The target is the SKP1 component dimerisation domain-containing protein from Oryza.

Target sequence: MAAAAEVPMVKLRGGDGVEFSVQARRLAELAPGFRWDLRAIESGDIYDIVQDYRMAVKRFKNATGVMLALRVQIVQAIFAARVQDLHTLGHLTRAAIGLDMKDLIDDCYKRMLEDHQMGPQEVQQFLQNVPGHL

Starting minibinder sequence: MTEDEFKRYLRSRFVSLSNLNFDTYMEGKISEEERIKIARKLSMLFNMISASIGLKEVERELNKIQRILLA

A model of the two together, with the target as the first chain:
């Protein structure tokens, strides 16, 4: 069982300036060919949310039956468990925009409008003021 | 730990094990039939979390799934 000790890791630095380690395989799946700016990801916590969301959407793309239900439940669980406040949602939205993850952007906007009762002008103003990219 | 905190924890476990189930299948370590069986269990456990029904039992069942997938 020596394979467990060989999971390759990469150190990244988030927009908050703090280093975190990620599995190289997961990073390559997210950003093949280094197509995106890692500074759009504020922290390791935001990175983990992005990866869980991406895996749910991509891996269950053509899902039916129980797998479709599970995909929906995974997305619901990610937001219910990890996106508890508006500031986390803001950082997640900026990461989604920087990574051009259109489905995640749409889900984040829906949460701002529906769960936080923000109008479109409030959303735009809020996203301009989210800390972490100074 | 409050009930809300415990539910968030269980939802996080649910996400992690759903990903592990997929990875374990893609590595060839479980069959498609077993992948689907575990997915059905995970879906049921998520519904129990949402309904606040049997949360300690949910945690025990998630632990069982983890042991199966890491075996």
């Amino acid at each position: 069982m020596a394979a467990a000790a060989e999971v390759p890791m990469v150190k990244l630095r988030g927009g908050d300036g703090v280093e975190f380690s990620v599995q190289a395989r997961r990073l390559a799946e997210l950003a093949p060919g280094f197509r995106w700016d890692l500074r759009a990801i504020e922290s390791g916590d935001i990175y983990d949310i992005v990866q869980d969301y991406r895996m749910a959407v991509k891996r269950f793309k053509n899902a039916t039956g129980v797998m479709l239900a599970l995909r929906v439940q995974i997305v619901q669980a990610i937001f219910a468990a990890r996106v508890q406040d508006l500031h986390t949602l803001g950082h997640l939205t900026r990461a989604a925009i920087g990574l051009d993850m259109k489905d995640l952007i749409d889900d984040c906007y829906k949460r701002m409008l529906e769960d936080h009762q923000m109008g479109p002008q409030e959303v735009q103003q809020f996203l301009q003021n989210v800390p972490g990219h100074l | 730990m409050t009930e809300d905190e415990f539910k968030r924890y269980l939802r996080s476990r649910f996400v992690s094990l759903s990903n592990l189930n997929f990875d374990t299948y893609m590595e060839g370590k479980i069959s498609e039939e077993e992948r689907i069986k575990i997915a059905r269990k995970l879906s049921m456990l998520f519904n129990m979390i949402s309904a606040s029904i049997g949360l300690k039992e949910v945690e025990r069942e998630l632990n069982k799934i983890q042991r199966i997938l890491l075996a």

No experimental measurements are involved; all structures and effects on binding are computational predictions.

Introducing Phe46→His into the binder is predicted to lower its affinity sharply relative to the reference, meaning the best design so far, here the starting sequence. Phe46, in the binder's second helix, packs against target Gln73 and Ala77, whereas the mutant cannot be placed confidently on the target. The smaller, more polar imidazole is probably a poor substitute for a phenyl ring on this surface, and Phe46 is kept.

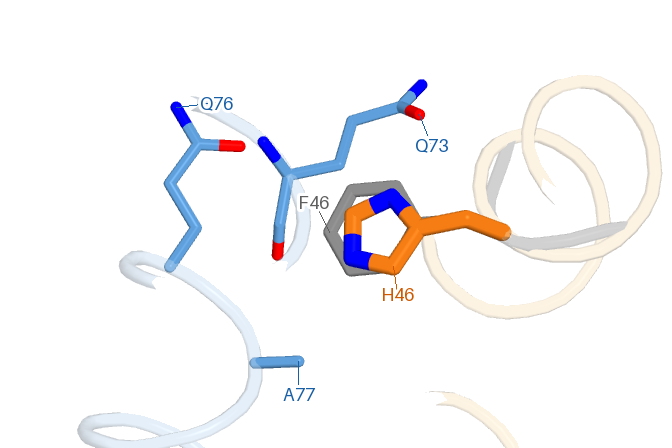
Phe46→His overlaid on the reference pose near Gln73, Gln76 and Ala77, with the old side chain gray, the new one orange and target residues blue. In every panel, a dashed line is a polar contact in that particular model; the discussion ignores those that don't recur across predictions.

With Phe22→Trp, predicted engagement of the target is reduced. Phe22 lies in the first helix and rests against target Arg59. Tryptophan can in principle stack on an arginine, but no reliable pose emerges for this mutant, so the larger indole may be hard to accommodate. The reference is unchanged.

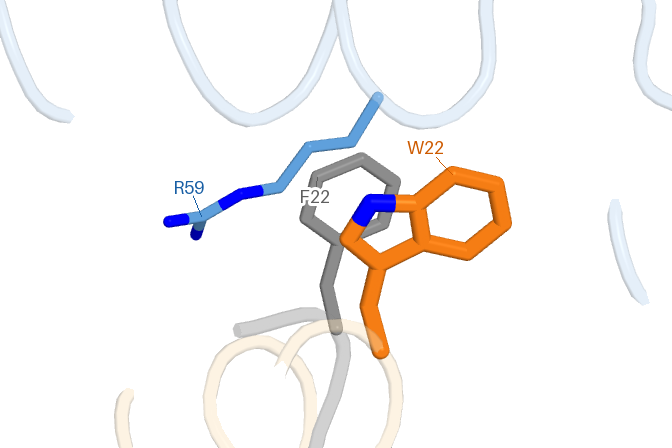
Binder substitution Phe22→Trp beside target Arg59.

For Arg40→Asp, the model indicates impaired binding. Arg40, on the second helix, packs against target Val66, and the aspartate mutant has no dependable bound arrangement to compare with it. A carboxylate may be unwelcome beside this nonpolar residue, or it may destabilize the binder's helix. The substitution is dropped.

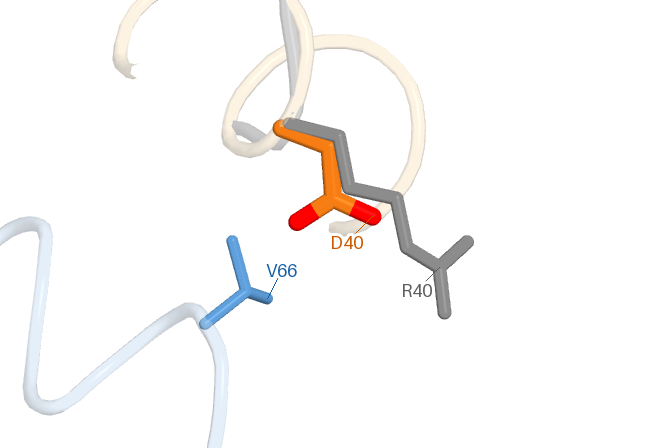
Arg40→Asp superimposed on the reference pose, with target Val66.

Placing Val15→His in the first helix lowers predicted affinity by a large margin. Valine sits among target Asp52, Ile74, Ala77 and Ile78, in a mostly hydrophobic setting. The histidine mutant lacks a confident pose, plausibly because its ring needs more room than valine occupies, and it is not retained.

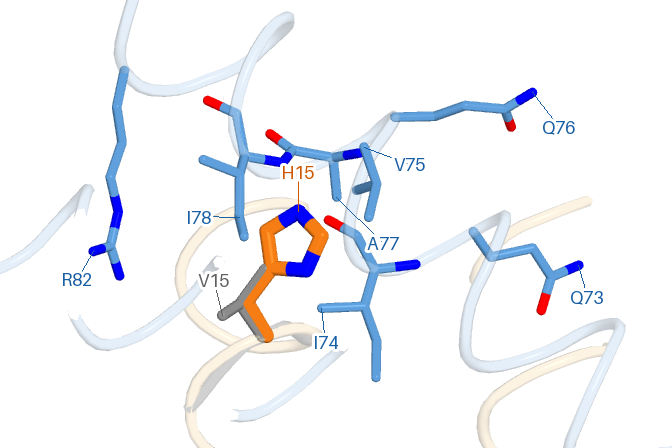
Val15→His laid onto the reference pose, with target residues including Ile74, Ala77 and Ile78.

The computed effect of Val15→Phe is likewise a large loss of binding. Valine's fit against target Ile74, Ala77 and Ile78 again gives way to an uncertain pose. Because phenylalanine is nonpolar, the two results together point to size or shape, more than polarity, as the constraint. Val15 stays.

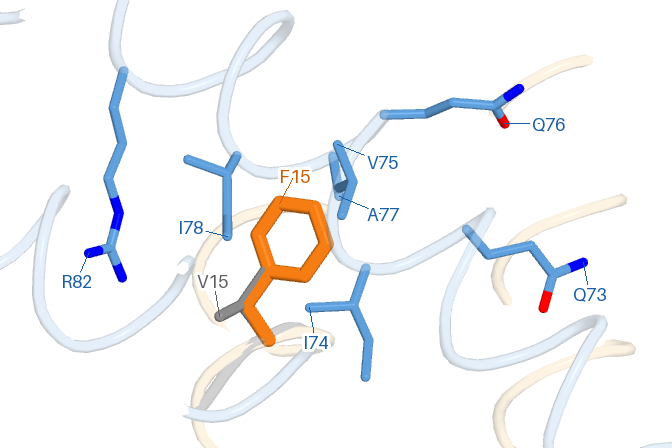
Val15→Phe overlaid on the reference pose along the target helix bearing Ile74, Ala77 and Ile78.

Modelling Asn19→Tyr gives improved binding. Asn19, a turn along the first helix from Val15, hydrogen bonds to target Asp52 and packs on Met55. Tyrosine keeps the Met55 contact, extends the packing to Ala56, Arg59 and Ile74, and hydrogen bonds to the backbone at Asp52 and Ala56. Binder Val15 loses touch with target Ala77, but the ring appears to more than compensate by filling space that asparagine leaves open. This mutant becomes the reference.

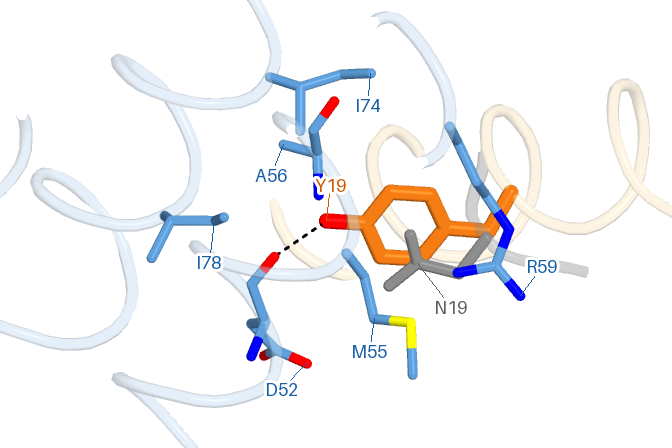
Asn19→Tyr among target Asp52, Met55, Ala56, Arg59, Ile74 and Ile78.

Introducing Arg40→Ser into this design is expected to leave affinity about the same. Where arginine packs on target Val66, serine only grazes it, so that contact seems dispensable. The earlier result with aspartate therefore more likely reflects what was introduced than what was removed, although the two mutants have different backgrounds. With no gain, Arg40 remains.

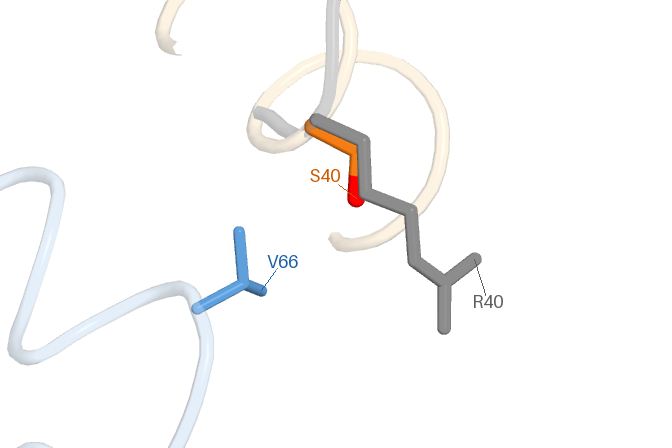
Binder substitution Arg40→Ser next to target Val66.

Under Phe46→Thr, predicted engagement falls steeply. The phenyl ring covers target Gln73 and Ala77, and with threonine in its place the model cannot settle on a complex. Both replacements tried here are smaller and more polar than phenylalanine, which suggests a need for a broad hydrophobic side chain. Phe46 is again retained.

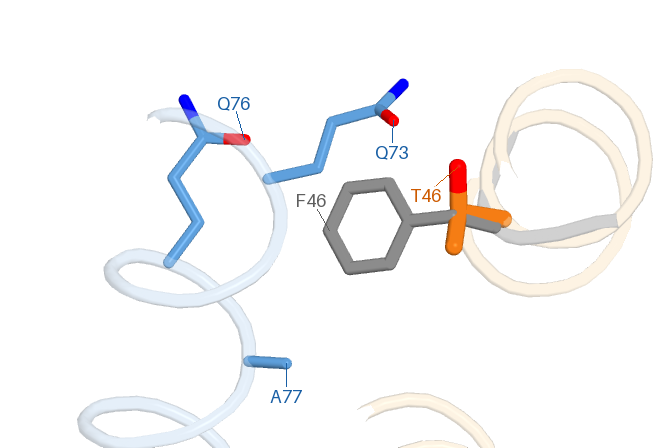
Threonine in place of Phe46, superimposed on the reference pose near target Gln73, Gln76 and Ala77.

The prediction for Arg8→Met is weaker binding. Arg8, early in the first helix, packs on target Ala81, while methionine makes only glancing contact with Ala80, Ala81 and the loop residue Gln84. Binder Ser18 gains contact with target Leu70, but this does not offset the change. Arginine's reach or polar tip may suit this edge of the site better, and it is kept.

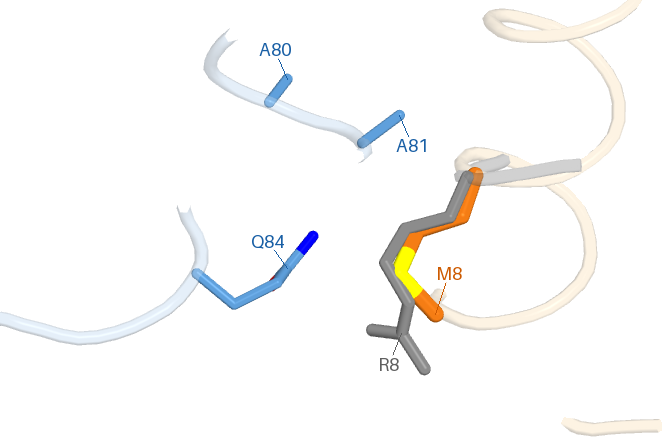
Arg8→Met with target Ala80, Ala81 and Gln84.

Introducing Val15→Tyr is predicted to reduce affinity severely. In the current reference, valine packs on target Ile74 and Ile78; with tyrosine, no trustworthy pose is found. Histidine, phenylalanine and tyrosine differ in polarity yet behave alike, supporting the inference that this space is too tight for a ring. The reference keeps its valine.

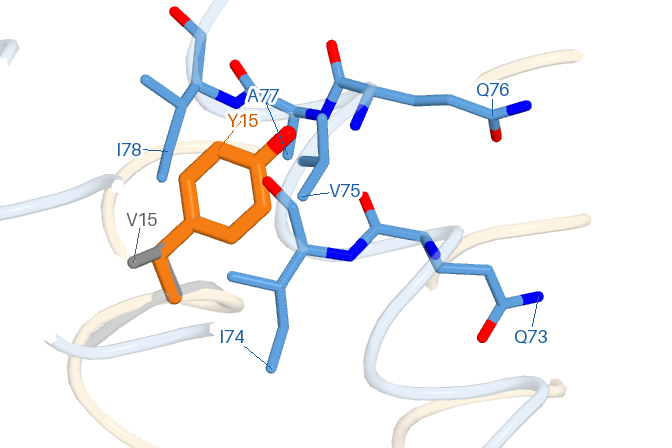
Val15→Tyr laid onto the reference pose beside target Ile74, Ala77, Ile78 and their neighbors.

With Ser43→Thr, computed engagement is comparable to that of the reference. Ser43, in the second helix, forms hydrogen bonds with target Gln73, including one involving backbone. Threonine preserves the backbone bond, loses the other, and packs on Leu70 and Gln73. Binder Ser18 and Phe46 also pick up contacts with target Leu70 and Gln76, respectively. The added packing may simply balance the lost bond, and the substitution is not adopted.

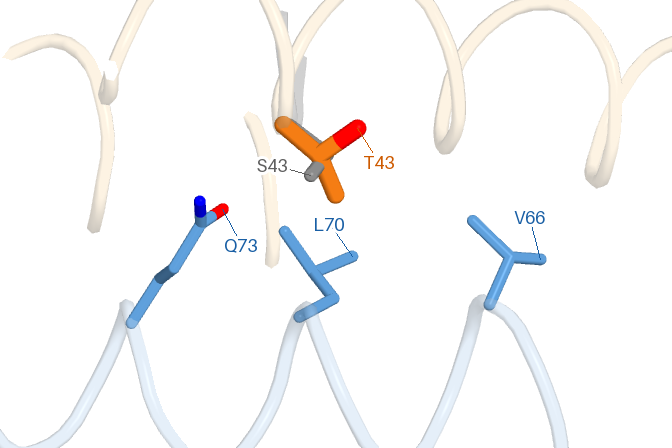
Ser43→Thr near target Val66, Leu70 and Gln73.

For Phe22→His, the model reports stronger binding. Like phenylalanine, histidine packs on target Arg59, but it also hydrogen bonds to that residue's backbone. The surrounding interface shifts: binder Ser18 and Phe46 gain target Leu70 and Gln76, Val15 loses Ile78, and Tyr19 gives up Met55 and its bond to the Asp52 backbone. Taken with the tryptophan result, this suggests that a compact, polar ring suits the position, though the new bond cannot be separated from those shifts. His22 joins Tyr19 in the reference.

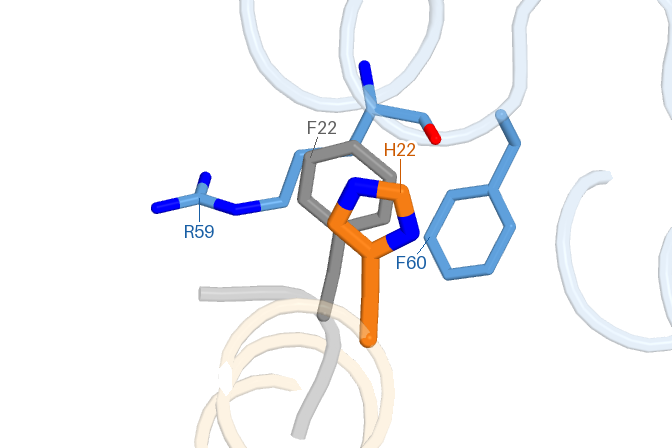
Phe22→His beside target Arg59 and Phe60.

Making the Tyr19→Ala substitution causes a large drop in predicted affinity. Tyrosine now packs against target Ala56, Arg59, Phe60 and Ile74, and the alanine mutant has no well-defined pose. A methyl group presumably leaves too much of this pocket empty, so Tyr19 stays.

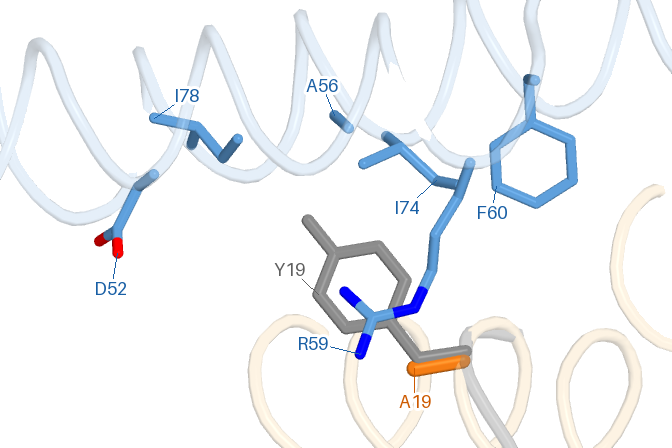
Tyr19→Ala overlaid on the reference pose, with target Asp52, Ala56, Arg59, Phe60, Ile74 and Ile78.

The effect of Ile36→Tyr on modelled engagement is negligible. Ile36, in the second helix, only brushes target Val66, whereas tyrosine packs on both Val66 and Met67. The extra contact brings no evident benefit, perhaps because it lies at the rim of the interface, and isoleucine is retained.

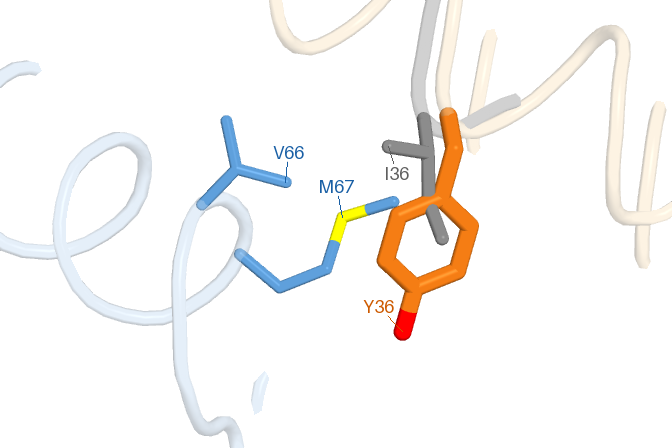
Binder substitution Ile36→Tyr with target Val66 and Met67.

Calculations on Tyr19→Leu show essentially unaltered binding. Leucine keeps the contact with target Ala56 but not those with Arg59, Phe60 and Ile74. Meanwhile, binder Val15 regains target Ala77 and Ile78, Arg8 reaches Gln84, and Phe46 loses Gln76. Set against asparagine and alanine, this implies that hydrophobic bulk matters more at position 19 than a ring or hydroxyl as such, with neighboring contacts perhaps making up the difference. Tyrosine remains in the reference.

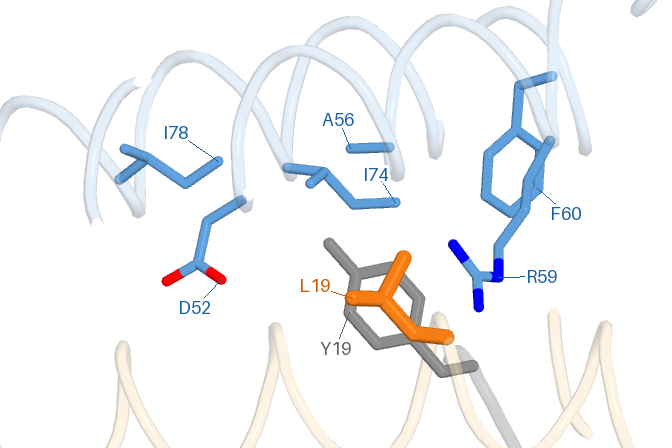
Tyr19→Leu among target Asp52, Ala56, Arg59, Phe60, Ile74 and Ile78.

Introducing Arg35→Glu into the second helix is predicted to preserve affinity. Both side chains pack on target Met67 despite their opposite charges, so the contact probably relies on their aliphatic portions. The substitution is not carried forward.

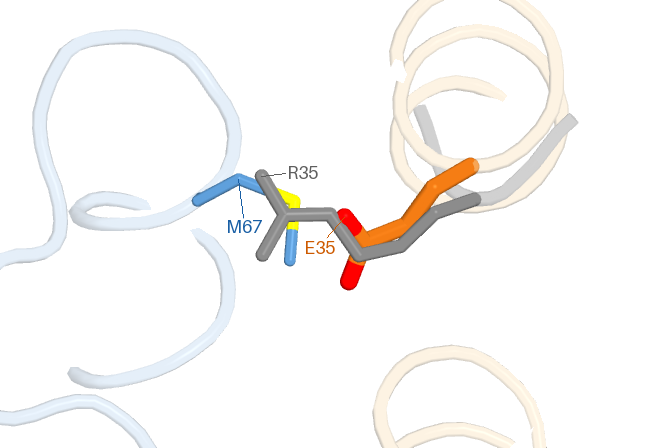
Arg35→Glu against target Met67.

With Arg11→Tyr, predicted engagement improves. At this first-helix position, arginine and tyrosine both pack on target Ala77 and Ala80, so the identity of the partners does not explain the gain. A flat, rigid ring may cover these small nonpolar residues better than a flexible, charged chain does. Elsewhere, binder Val15 recovers target Ile78 and Tyr19 recovers Met55 and its bond to the Asp52 backbone, while Ser18 loses Leu70. The reference now carries Tyr11, Tyr19 and His22.

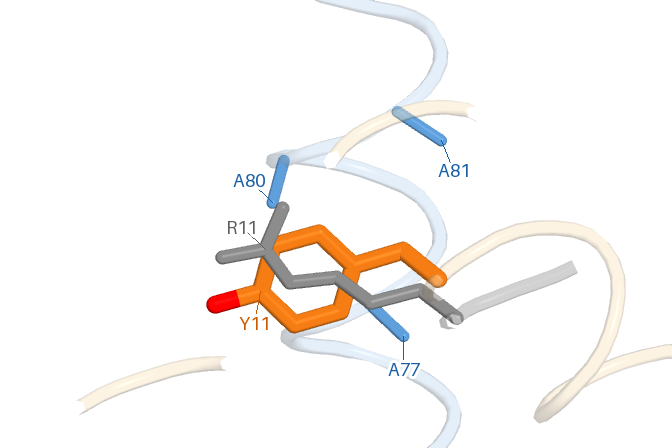
Arg11→Tyr near target Ala77, Ala80 and Ala81.

The model finds binding about equal for Arg35→Met. Methionine packs on target Met67 just as arginine does, and binder His22 gains a contact with target Phe60. Positive, negative and neutral side chains thus all serve at position 35, consistent with a peripheral contact indifferent to charge. Arg35 is kept.

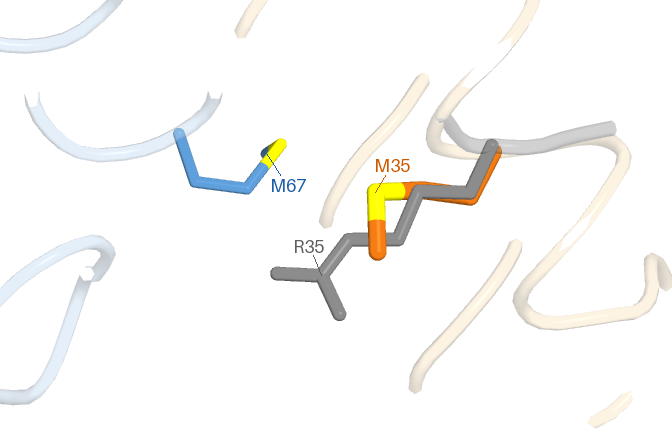
Binder substitution Arg35→Met beside target Met67.

Introducing Asn63→Asp into the binder leaves its expected affinity much as it is. The residue belongs to the third helix, and neither asparagine nor aspartate makes sustained contact with the target, which probably explains the lack of effect. The reference stands.

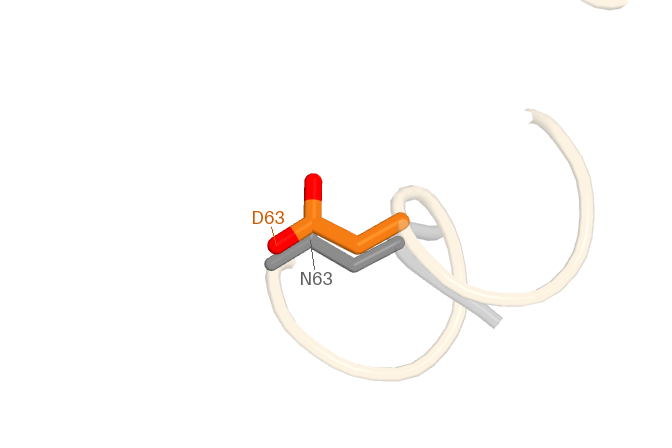
Asn63→Asp in the binder, with no target residue near enough to be drawn.

The best design overall is the Arg11→Tyr/Asn19→Tyr/Phe22→His mutant, which has a confidently modelled interface and is predicted to bind far better than the starting design.

Final minibinder sequence: MTEDEFKRYLYSRFVSLSYLNHDTYMEGKISEEERIKIARKLSMLFNMISASIGLKEVERELNKIQRILLA

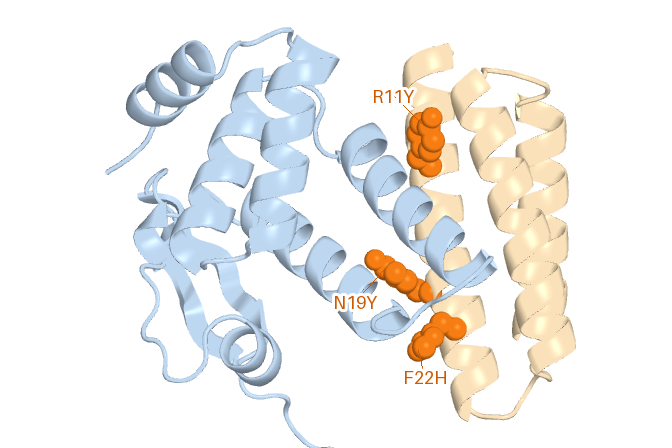
The whole final complex, with the target pale blue, the binder pale orange and the side chains that differ from the start shown as orange spheres.

Against this target, the predictions favor a first helix that presents hydrophobic side chains matched in size to the space available. Position 19 needs substantial bulk, with tyrosine or leucine preferred to asparagine and especially to alanine. In the final model, tyrosine packs on target Met55, Ala56, Arg59, Phe60 and Ile74 and forms hydrogen bonds with Asp52 and the Ala56 backbone. Position 15, against target Ile74, Ala77 and Ile78, is best left as a compact valine. Tyrosine is favored at position 11, over target Ala77 and Ala80, and arginine at position 8, by Ala81 and Gln84. Position 22, beside target Arg59, prefers histidine, although its backbone hydrogen bond does not persist in the final model. Binder Phe14, spanning target Leu70, Gln73, Ile74 and Ala77, Ser18 on Ile74, and the salt bridge from Asp23 to target Arg59 also form part of the interface, but are untested.

On the second helix, the predictions favor phenylalanine at position 46, covering target Gln73, Gln76 and Ala77. Serine or threonine at position 43 supplies a hydrogen bond to Gln73, as does the untested binder Asn47. Positions 35 and 36, near target Val66 and Met67, tolerate change without gaining from it, as does the distant position 63, and position 40 accepts serine. The substitutions to avoid, on these predictions, are above all aromatic rings at position 15, alanine at 19 and smaller polar residues at 46, followed by tryptophan at 22, methionine at 8 and aspartate at 40.